# Shaping a minibinder against a DUF1801 protein

The target is a DUF1801 domain-containing protein from Chloroflexota.

Target sequence: MGTPFDYAVARLINACAYVKTAHDLATKWRLDLTGGFTLDLYFNETLGKYSYTLIQGSERVMGWDNAAHHPGLANFPHHAHRPDGRIVPSRLGGDPKVDLDQVRQEIETFLSARKLPAE

Starting binder sequence: MTEEEFLEKLKKRHPDAYELFKKHGLDEELKILYGFEKNNYSARTFRAVFKAIKNLAKELEKKQ

Predicted complex (target, then binder):
Amino acid sequence: MGTPFDYAVARLINACAYVKTAHDLATKWRLDLTGGFTLDLYFNETLGKYSYTLIQGSERVMGWDNAAHHPGLANFPHHAHRPDGRIVPSRLGGDPKVDLDQVRQEIETFLSARKLPAE
Amino acid sequence: MTEEEFLEKLKKRHPDAYELFKKHGLDEELKILYGFEKNNYSARTFRAVFKAIKNLAKELEKKQ
């Protein structure tokens, strides 16, 4: 409890204008965003495994994880799931203190492009 | 509540943590904590963030 990951999540919450509320679910953080979006943030400190997923309703919209399922991509095993379903290289390195800032920026770009009304 | 009022409340209720935060220059982290208070996040969420910042400060203390 009170991990470096929790600190990185707190920084994201503080910096992101689209976050309406946040829930520490013990195994992950769940952020409620504008427009009915949810951002799930999972990091396993021991294994160095992460999964950051933007969800709308029951559908994954985009995500970032380092599960080693996509050999051949640049920066393997780090990869991103695009809204169109493509799996592409990601620039994440596995350190939440750095990575969550990039995740925040990409999510803000996505949400701003949709011109979502304030809730 | 203003940031000044929040910091005085924090200093009164958690003096050892407050002094440790100031000792290690964690002013940005104090602003983050104020943001969670100002925006009325749940007590559970606030405690998780507060604990994370305390642990950061404790780690910095160990390195001295």
């Amino acid at each position: 409890m009170g991990t470096p990951f929790d600190y990185a999540v707190a920084r994201l919450i503080n910096a992101c204008a689209y976050v309406k509320t946040a829930h520490d679910l013990a195994t992950k953080w769940r952020l409620d965003l504008t427009g009915g979006f949810t951002l799930d943030l999972y990091f396993n400190e021991t294994l160095g495994k992460y999964s950051y997923t933007l969800i709308q309703g029951s559908e994954r919209v985009m995500g970032w994880d380092n599960a080693a399922h996509h050999p051949g991509l640049a920066n393997f095993p780090h990869h991103a799931h695009r809204p169109d379903g493509r799996i592409v290289p990601s620039r994440l390195g596995g350190d939440p203190k750095v990575d969550l800032d990039q995740v925040r920026q990409e999510i803000e770009t996505f949400l701003s492009a949709r011109k979502l009304p304030a809730e | 509540m203003t940031e000044e009022e929040f910091l005085e409340k924090l200093k009164k209720r958690h003096p050892d943590a407050y002094e440790l935060f100031k000792k290690h220059g964690l002013d940005e982290e104090l602003k983050i904590l104020y943001g969670f208070e100002k925006n009325n996040y749940s007590a559970r969420t606030f405690r998780a963030v507060f604990k994370a910042i305390k642990n950061l400060a404790k780690e910095l203390e160990k390195k001295q």

All structures and effects described here are computational predictions, and none has been checked by experiment.

## Helix 3 and the C-terminal end of helix 4

The pair p.Ile32Leu/p.Phe36Lys, in the binder's helix 3, is predicted to strongly disfavor binding. In the starting design, our first template, Ile32 lies against target Arg11 and Asn14, while Phe36 covers target Ala10 and Ile13. The variant cannot be placed reliably on the target. A charged lysine is probably a poor cover for that nonpolar patch, though this pair alone cannot apportion the blame.

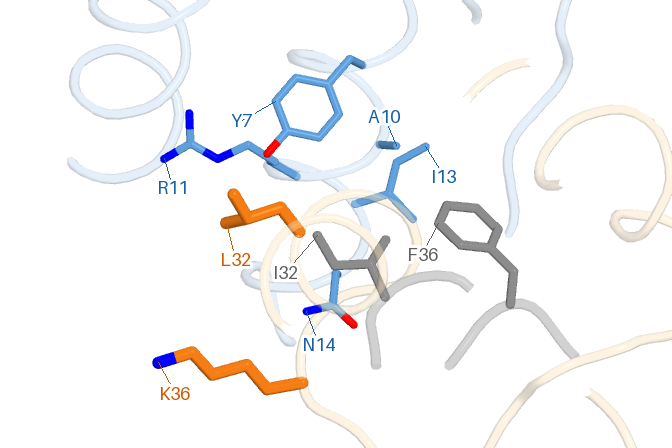
The p.Ile32Leu/p.Phe36Lys variant laid onto the template's pose, with old side chains gray, new ones orange, and target residues including Ala10, Arg11, Ile13 and Asn14 blue. The close-ups each come from a single predicted structure, whose polar contacts are dashed; some don't hold up in repeat predictions, and the text doesn't count them.

With p.Gly35Leu/p.Phe36Trp, predicted binding goes down sharply. Binder Gly35 has no steady partner in the template, and its neighbor Phe36 already rests on target Ala10 and Ile13. Both edits add bulk, and no dependable binding arrangement emerges. Tryptophan keeps position 36 aromatic, so crowding is a plausible explanation, but it could arise at either position.

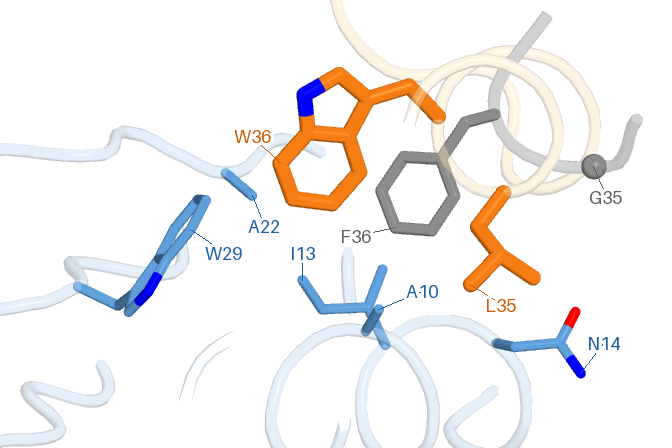
The p.Gly35Leu/p.Phe36Trp edits with target Ala10, Ile13, Asn14, Ala22 and Trp29.

Once p.Asn55Leu is made, the binder is expected to grip the target far more loosely than the template does. Asn55, late in the binder's helix 4, hydrogen-bonds to the backbone of target Gly2. Leucine is similar in size, but its side chain cannot make that bond, and the modelled complex becomes uncertain. This suggests that the amide helps secure the target's N-terminal segment.

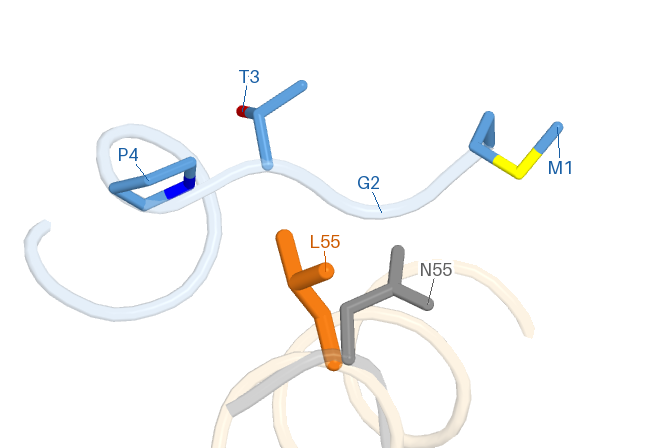
The p.Asn55Leu edit beside target Met1, Gly2, Thr3 and Pro4.

Back in helix 3, p.Glu29Tyr/p.Phe36Asp heavily disfavors binding in the prediction. The template's Glu29 leans on target Tyr7 and hydrogen-bonds to it. The variant removes that carboxylate and puts another where binder Phe36 meets target Ala10 and Ile13, and it finds no convincing position. Burying aspartate against hydrocarbon is generally costly, although disturbing the Tyr7 contact may matter too.

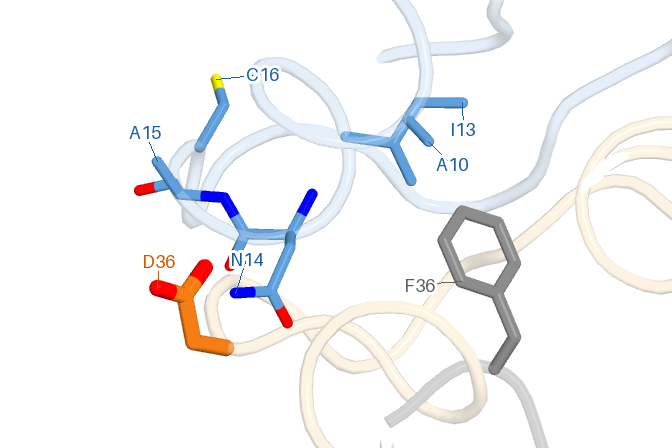
The p.Phe36Asp edit laid onto the template's pose, near target Ala10, Ile13 and Asn14.

For p.Glu29Trp/p.Phe36Trp, computed binding falls steeply. Large indole rings replace both the binder glutamate that meets target Tyr7 and the phenylalanine over target Ala10 and Ile13. The resulting placement is too uncertain to read new contacts from. Simply adding aromatic surface to this helix does not seem to help, perhaps because the rings do not fit.

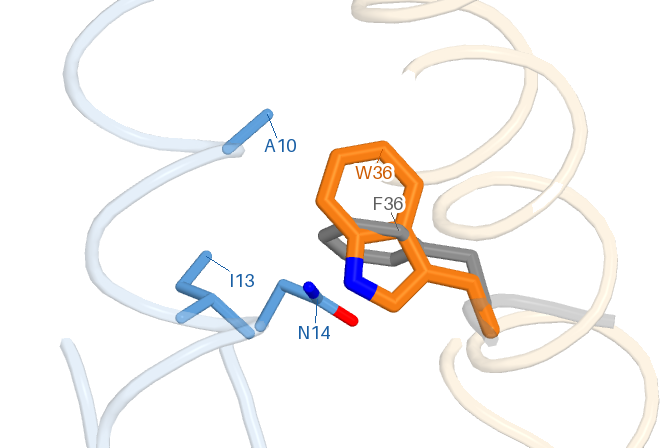
The p.Phe36Trp edit superposed on the template's pose, with target Ala10, Ile13 and Asn14.

## The body of helix 4

With p.Arg44Lys/p.Ile53Pro in place, the binder is predicted to hold the target much more weakly than the template does. Binder Arg44 hydrogen-bonds to the backbone of target Asp24, and binder Ile53 sits against target Tyr7. The variant has no trustworthy docking. Proline lacks the amide hydrogen a helix needs, making it the natural suspect, but the lysine is not tested separately. The starting design remains the template.

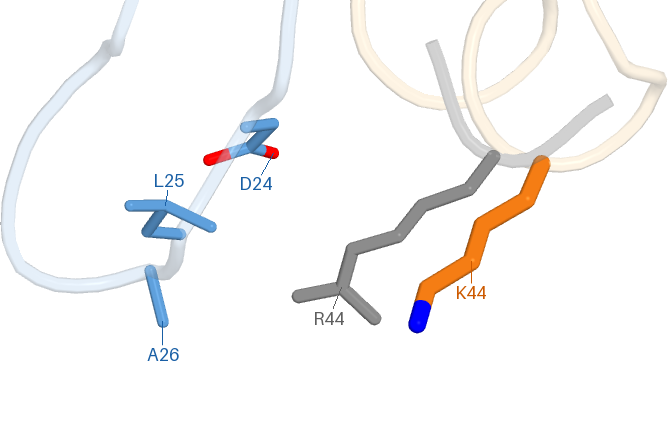
The p.Arg44Lys edit laid onto the template's pose, beside target Asp24, Leu25 and Ala26.

## Around target Asn14

The edit p.Gly35Asn, in helix 3, is predicted to favor binding. Where glycine makes no lasting contact, binder Asn35 now hydrogen-bonds to target Asn14. Amide groups both donate and accept hydrogen bonds, so asparagines make natural partners, and the new bond is the likely source of the gain. This variant becomes the template.

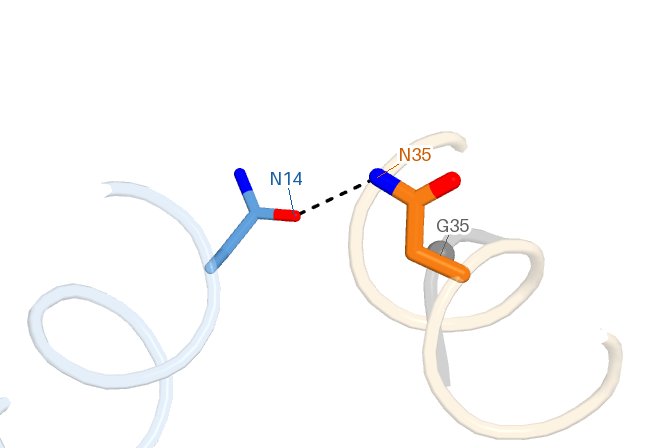
The p.Gly35Asn edit next to target Asn14.

On making p.Ile32Leu, predicted binding goes down. In the new template, Ile32 touches target Asn14; leucine keeps that contact and also reaches target Ala10. The contacts therefore do not explain the loss, and isoleucine stays. The drop is milder than when this edit accompanies p.Phe36Lys, which hints that the lysine does harm of its own, though the templates differ.

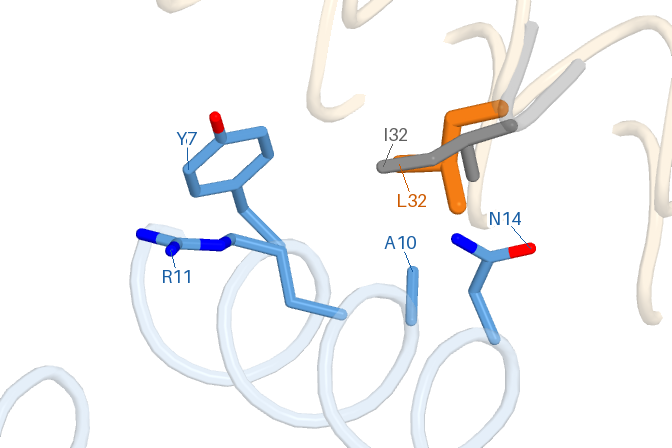
The p.Ile32Leu edit among target Tyr7, Ala10, Arg11 and Asn14.

## Around target Tyr7

After p.Ala52Lys/p.Ile53Gln, the binder's modelled grip is far looser than the template's. Binder Ala52 nestles among target Gly2, Asp6 and Tyr7, with binder Ile53 also against the Tyr7 ring. The variant settles into no reliable arrangement. Lysine is probably too long for a space that suits a methyl group, and glutamine makes a nonpolar contact polar; either could be responsible.

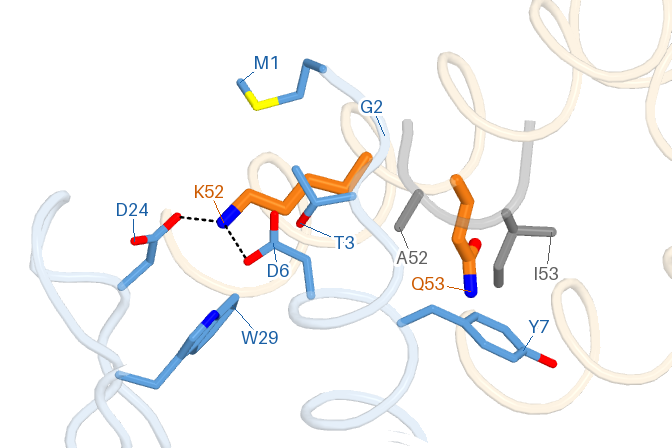
The p.Ala52Lys/p.Ile53Gln edits with target residues including Gly2, Asp6 and Tyr7.

In the same region, p.Ala52Gly/p.Leu56Val is computed to disfavor binding greatly. Binder Gly52 only grazes target Gly2, Thr3 and Tyr7, in place of alanine's closer fit, while Val56 still meets Tyr7 as leucine does. The missing methyl group may leave a gap. Both new residues also form helices less readily than those they replace, so the loss cannot be pinned on position 52 alone.

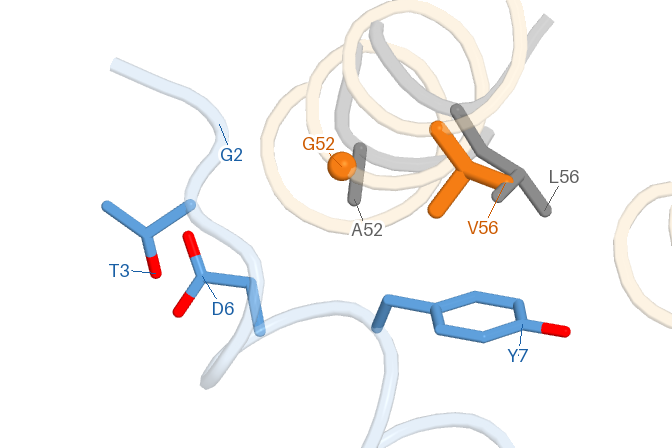
The p.Ala52Gly/p.Leu56Val edits with target Gly2, Thr3, Asp6 and Tyr7.

## The binder loop and helix 4 against the target's strands

With p.Tyr41Glu, expected binding drops a long way. Tyr41, in the loop between the binder's helices 3 and 4, spans Ile13 on the target's helix and Thr21 and Ala22 on its strand. With glutamate, the binder's position is no longer well defined. A flexible, charged side chain presumably cannot replace a broad ring on this largely nonpolar surface.

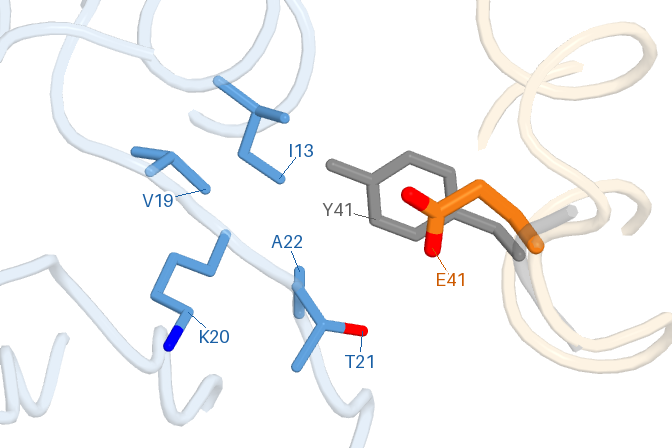
The p.Tyr41Glu edit laid onto the template's pose, near target Ile13, Thr21 and Ala22.

Once p.Arg44His/p.Lys51Met is made, the binder is predicted to grip more tightly than the template does. Binder His44 keeps arginine's hydrogen bond to the backbone of target Asp24 and also rests against that residue, perhaps because its compact ring fits more closely. At binder position 51, lysine's contact with target Gly2 gives way to methionine's with target Met1. This variant does not separate the edits, and both enter the template.

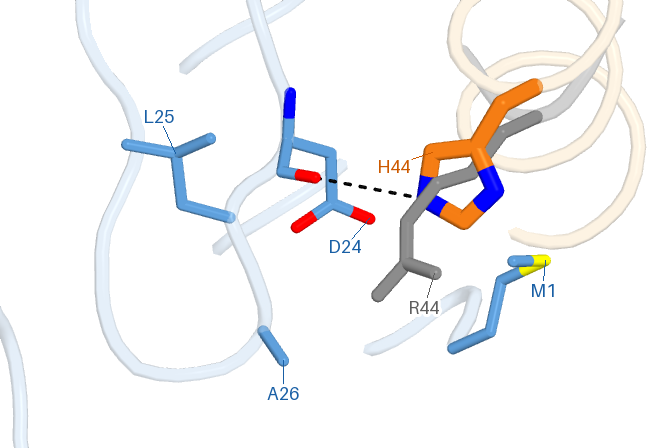
The p.Arg44His edit with target Met1, Asp24, Leu25 and Ala26.

Nearby in helix 4, p.Thr45Val/p.Ala48Thr favors binding in the model. Binder Val45 gives up threonine's hydrogen bond to the backbone of target Ala22 but stays against target Trp29. Binder Thr48 keeps alanine's contact with Trp29, extends to target Met1 and Asp6, and hydrogen-bonds to target Asp24. Binder His44 also shifts its hydrogen bond from the backbone of Asp24 to the side chain. Fuller packing and polar partners for that aspartate plausibly outweigh the lost bond. The gain belongs to the pair, and both edits are carried forward.

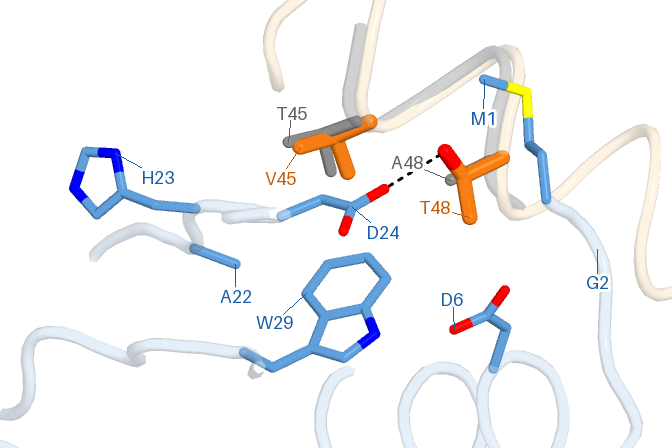
The p.Thr45Val/p.Ala48Thr edits with target residues including Met1, Asp6, Ala22, Asp24 and Trp29.

For p.Ile32Glu/p.Tyr41Gln, predicted binding goes down severely. The template's Ile32 lies against target Asn14, and its Tyr41 covers target Ile13, Thr21 and Ala22. With flexible polar side chains at both positions, no credible complex emerges. This agrees with p.Tyr41Glu in suggesting that the ring matters, although the glutamate at position 32 may contribute.

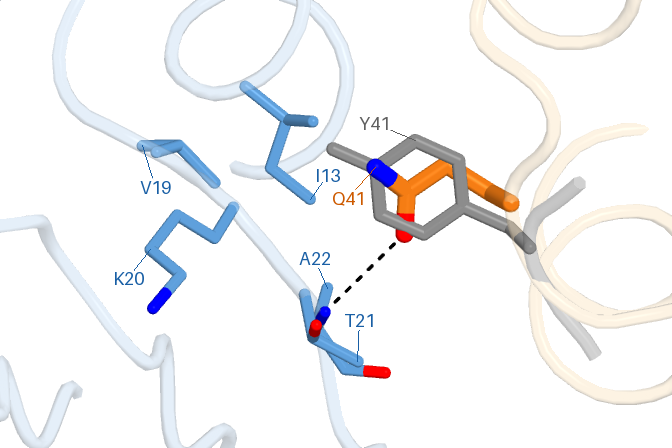
The p.Tyr41Gln edit with target Ile13, Val19, Lys20, Thr21 and Ala22.

## Target Asp24 and the N-terminal segment

Carrying p.Glu29Val/p.Thr48Asp, the binder is expected to hold on far less tightly than the template. Valine cannot reproduce the hydrogen bond from binder Glu29 to target Tyr7. Aspartate brings a negative charge to where binder Thr48 meets target Asp6 and Asp24, so repulsion is likely. The variant's placement is unreliable, leaving both explanations open.

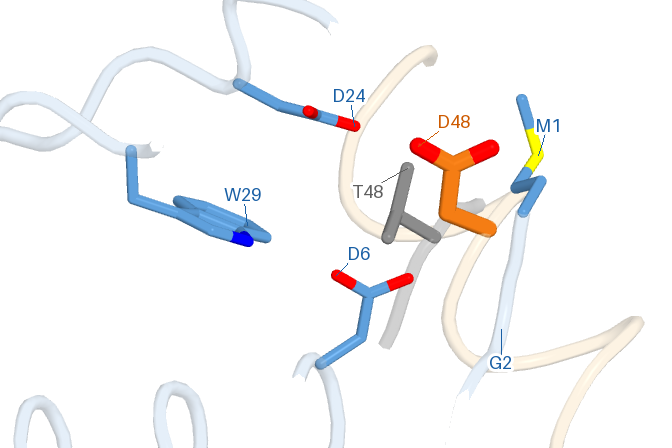
The p.Thr48Asp edit laid onto the template's pose, near target Met1, Asp6, Asp24 and Trp29.

The edit p.Met51Lys, in helix 4, has an essentially neutral influence on predicted binding. In this template Met51 only brushes target Met1 and Gly2, and the restored lysine rests against Gly2. That indifference suggests that His44 supplies the earlier gain from p.Arg44His/p.Lys51Met, with the caution that binder positions 45 and 48 have changed since. The template keeps methionine.

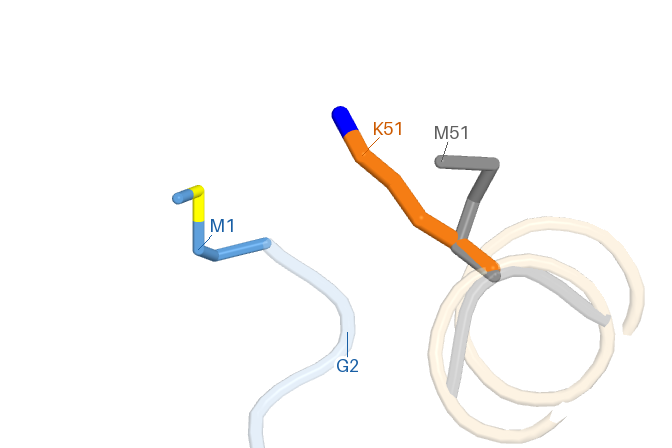
The p.Met51Lys edit beside target Met1 and Gly2.

## The interface as a whole

The best design carries p.Gly35Asn/p.Arg44His/p.Thr45Val/p.Ala48Thr/p.Lys51Met and is predicted to bind far better than the starting design, with a confidently modelled interface.

Final binder sequence: MTEEEFLEKLKKRHPDAYELFKKHGLDEELKILYNFEKNNYSAHVFRTVFMAIKNLAKELEKKQ

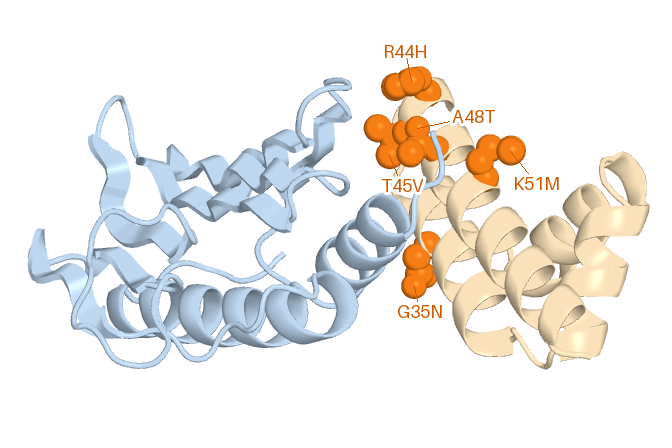
The whole final complex, with the target pale blue, the binder pale orange, and side chains that differ from the start shown as orange spheres.

The predictions favor a closely fitted, largely nonpolar center. Binder Phe36 and Tyr41 provide rings across target Ala10, Ile13, Thr21 and Ala22, with the most direct evidence for Tyr41. Binder Val45 meets target Trp29, and the unedited Val49 meets Ala10. Around target Tyr7, the preferred binder has a small alanine at 52 and aliphatic side chains at 53 and 56. At binder position 32, isoleucine is favored over leucine.

Around that center, the predictions favor hydrogen-bonding side chains on the binder: Glu29 for target Tyr7, Asn35 for target Asn14, His44 and Thr48 for target Asp24, and Asn55 for the backbone of target Gly2. Binder position 51 accepts either lysine or methionine.

The clearest things to avoid in the binder are trading the ring at 41 for a carboxylate and the amide at 55 for a hydrocarbon. Less directly, because the evidence comes from paired edits, the predictions also argue against charge or extra bulk at 36, hydrophobic replacements at 29, an acid at 48, lysine or glycine at 52, and proline within helix 4.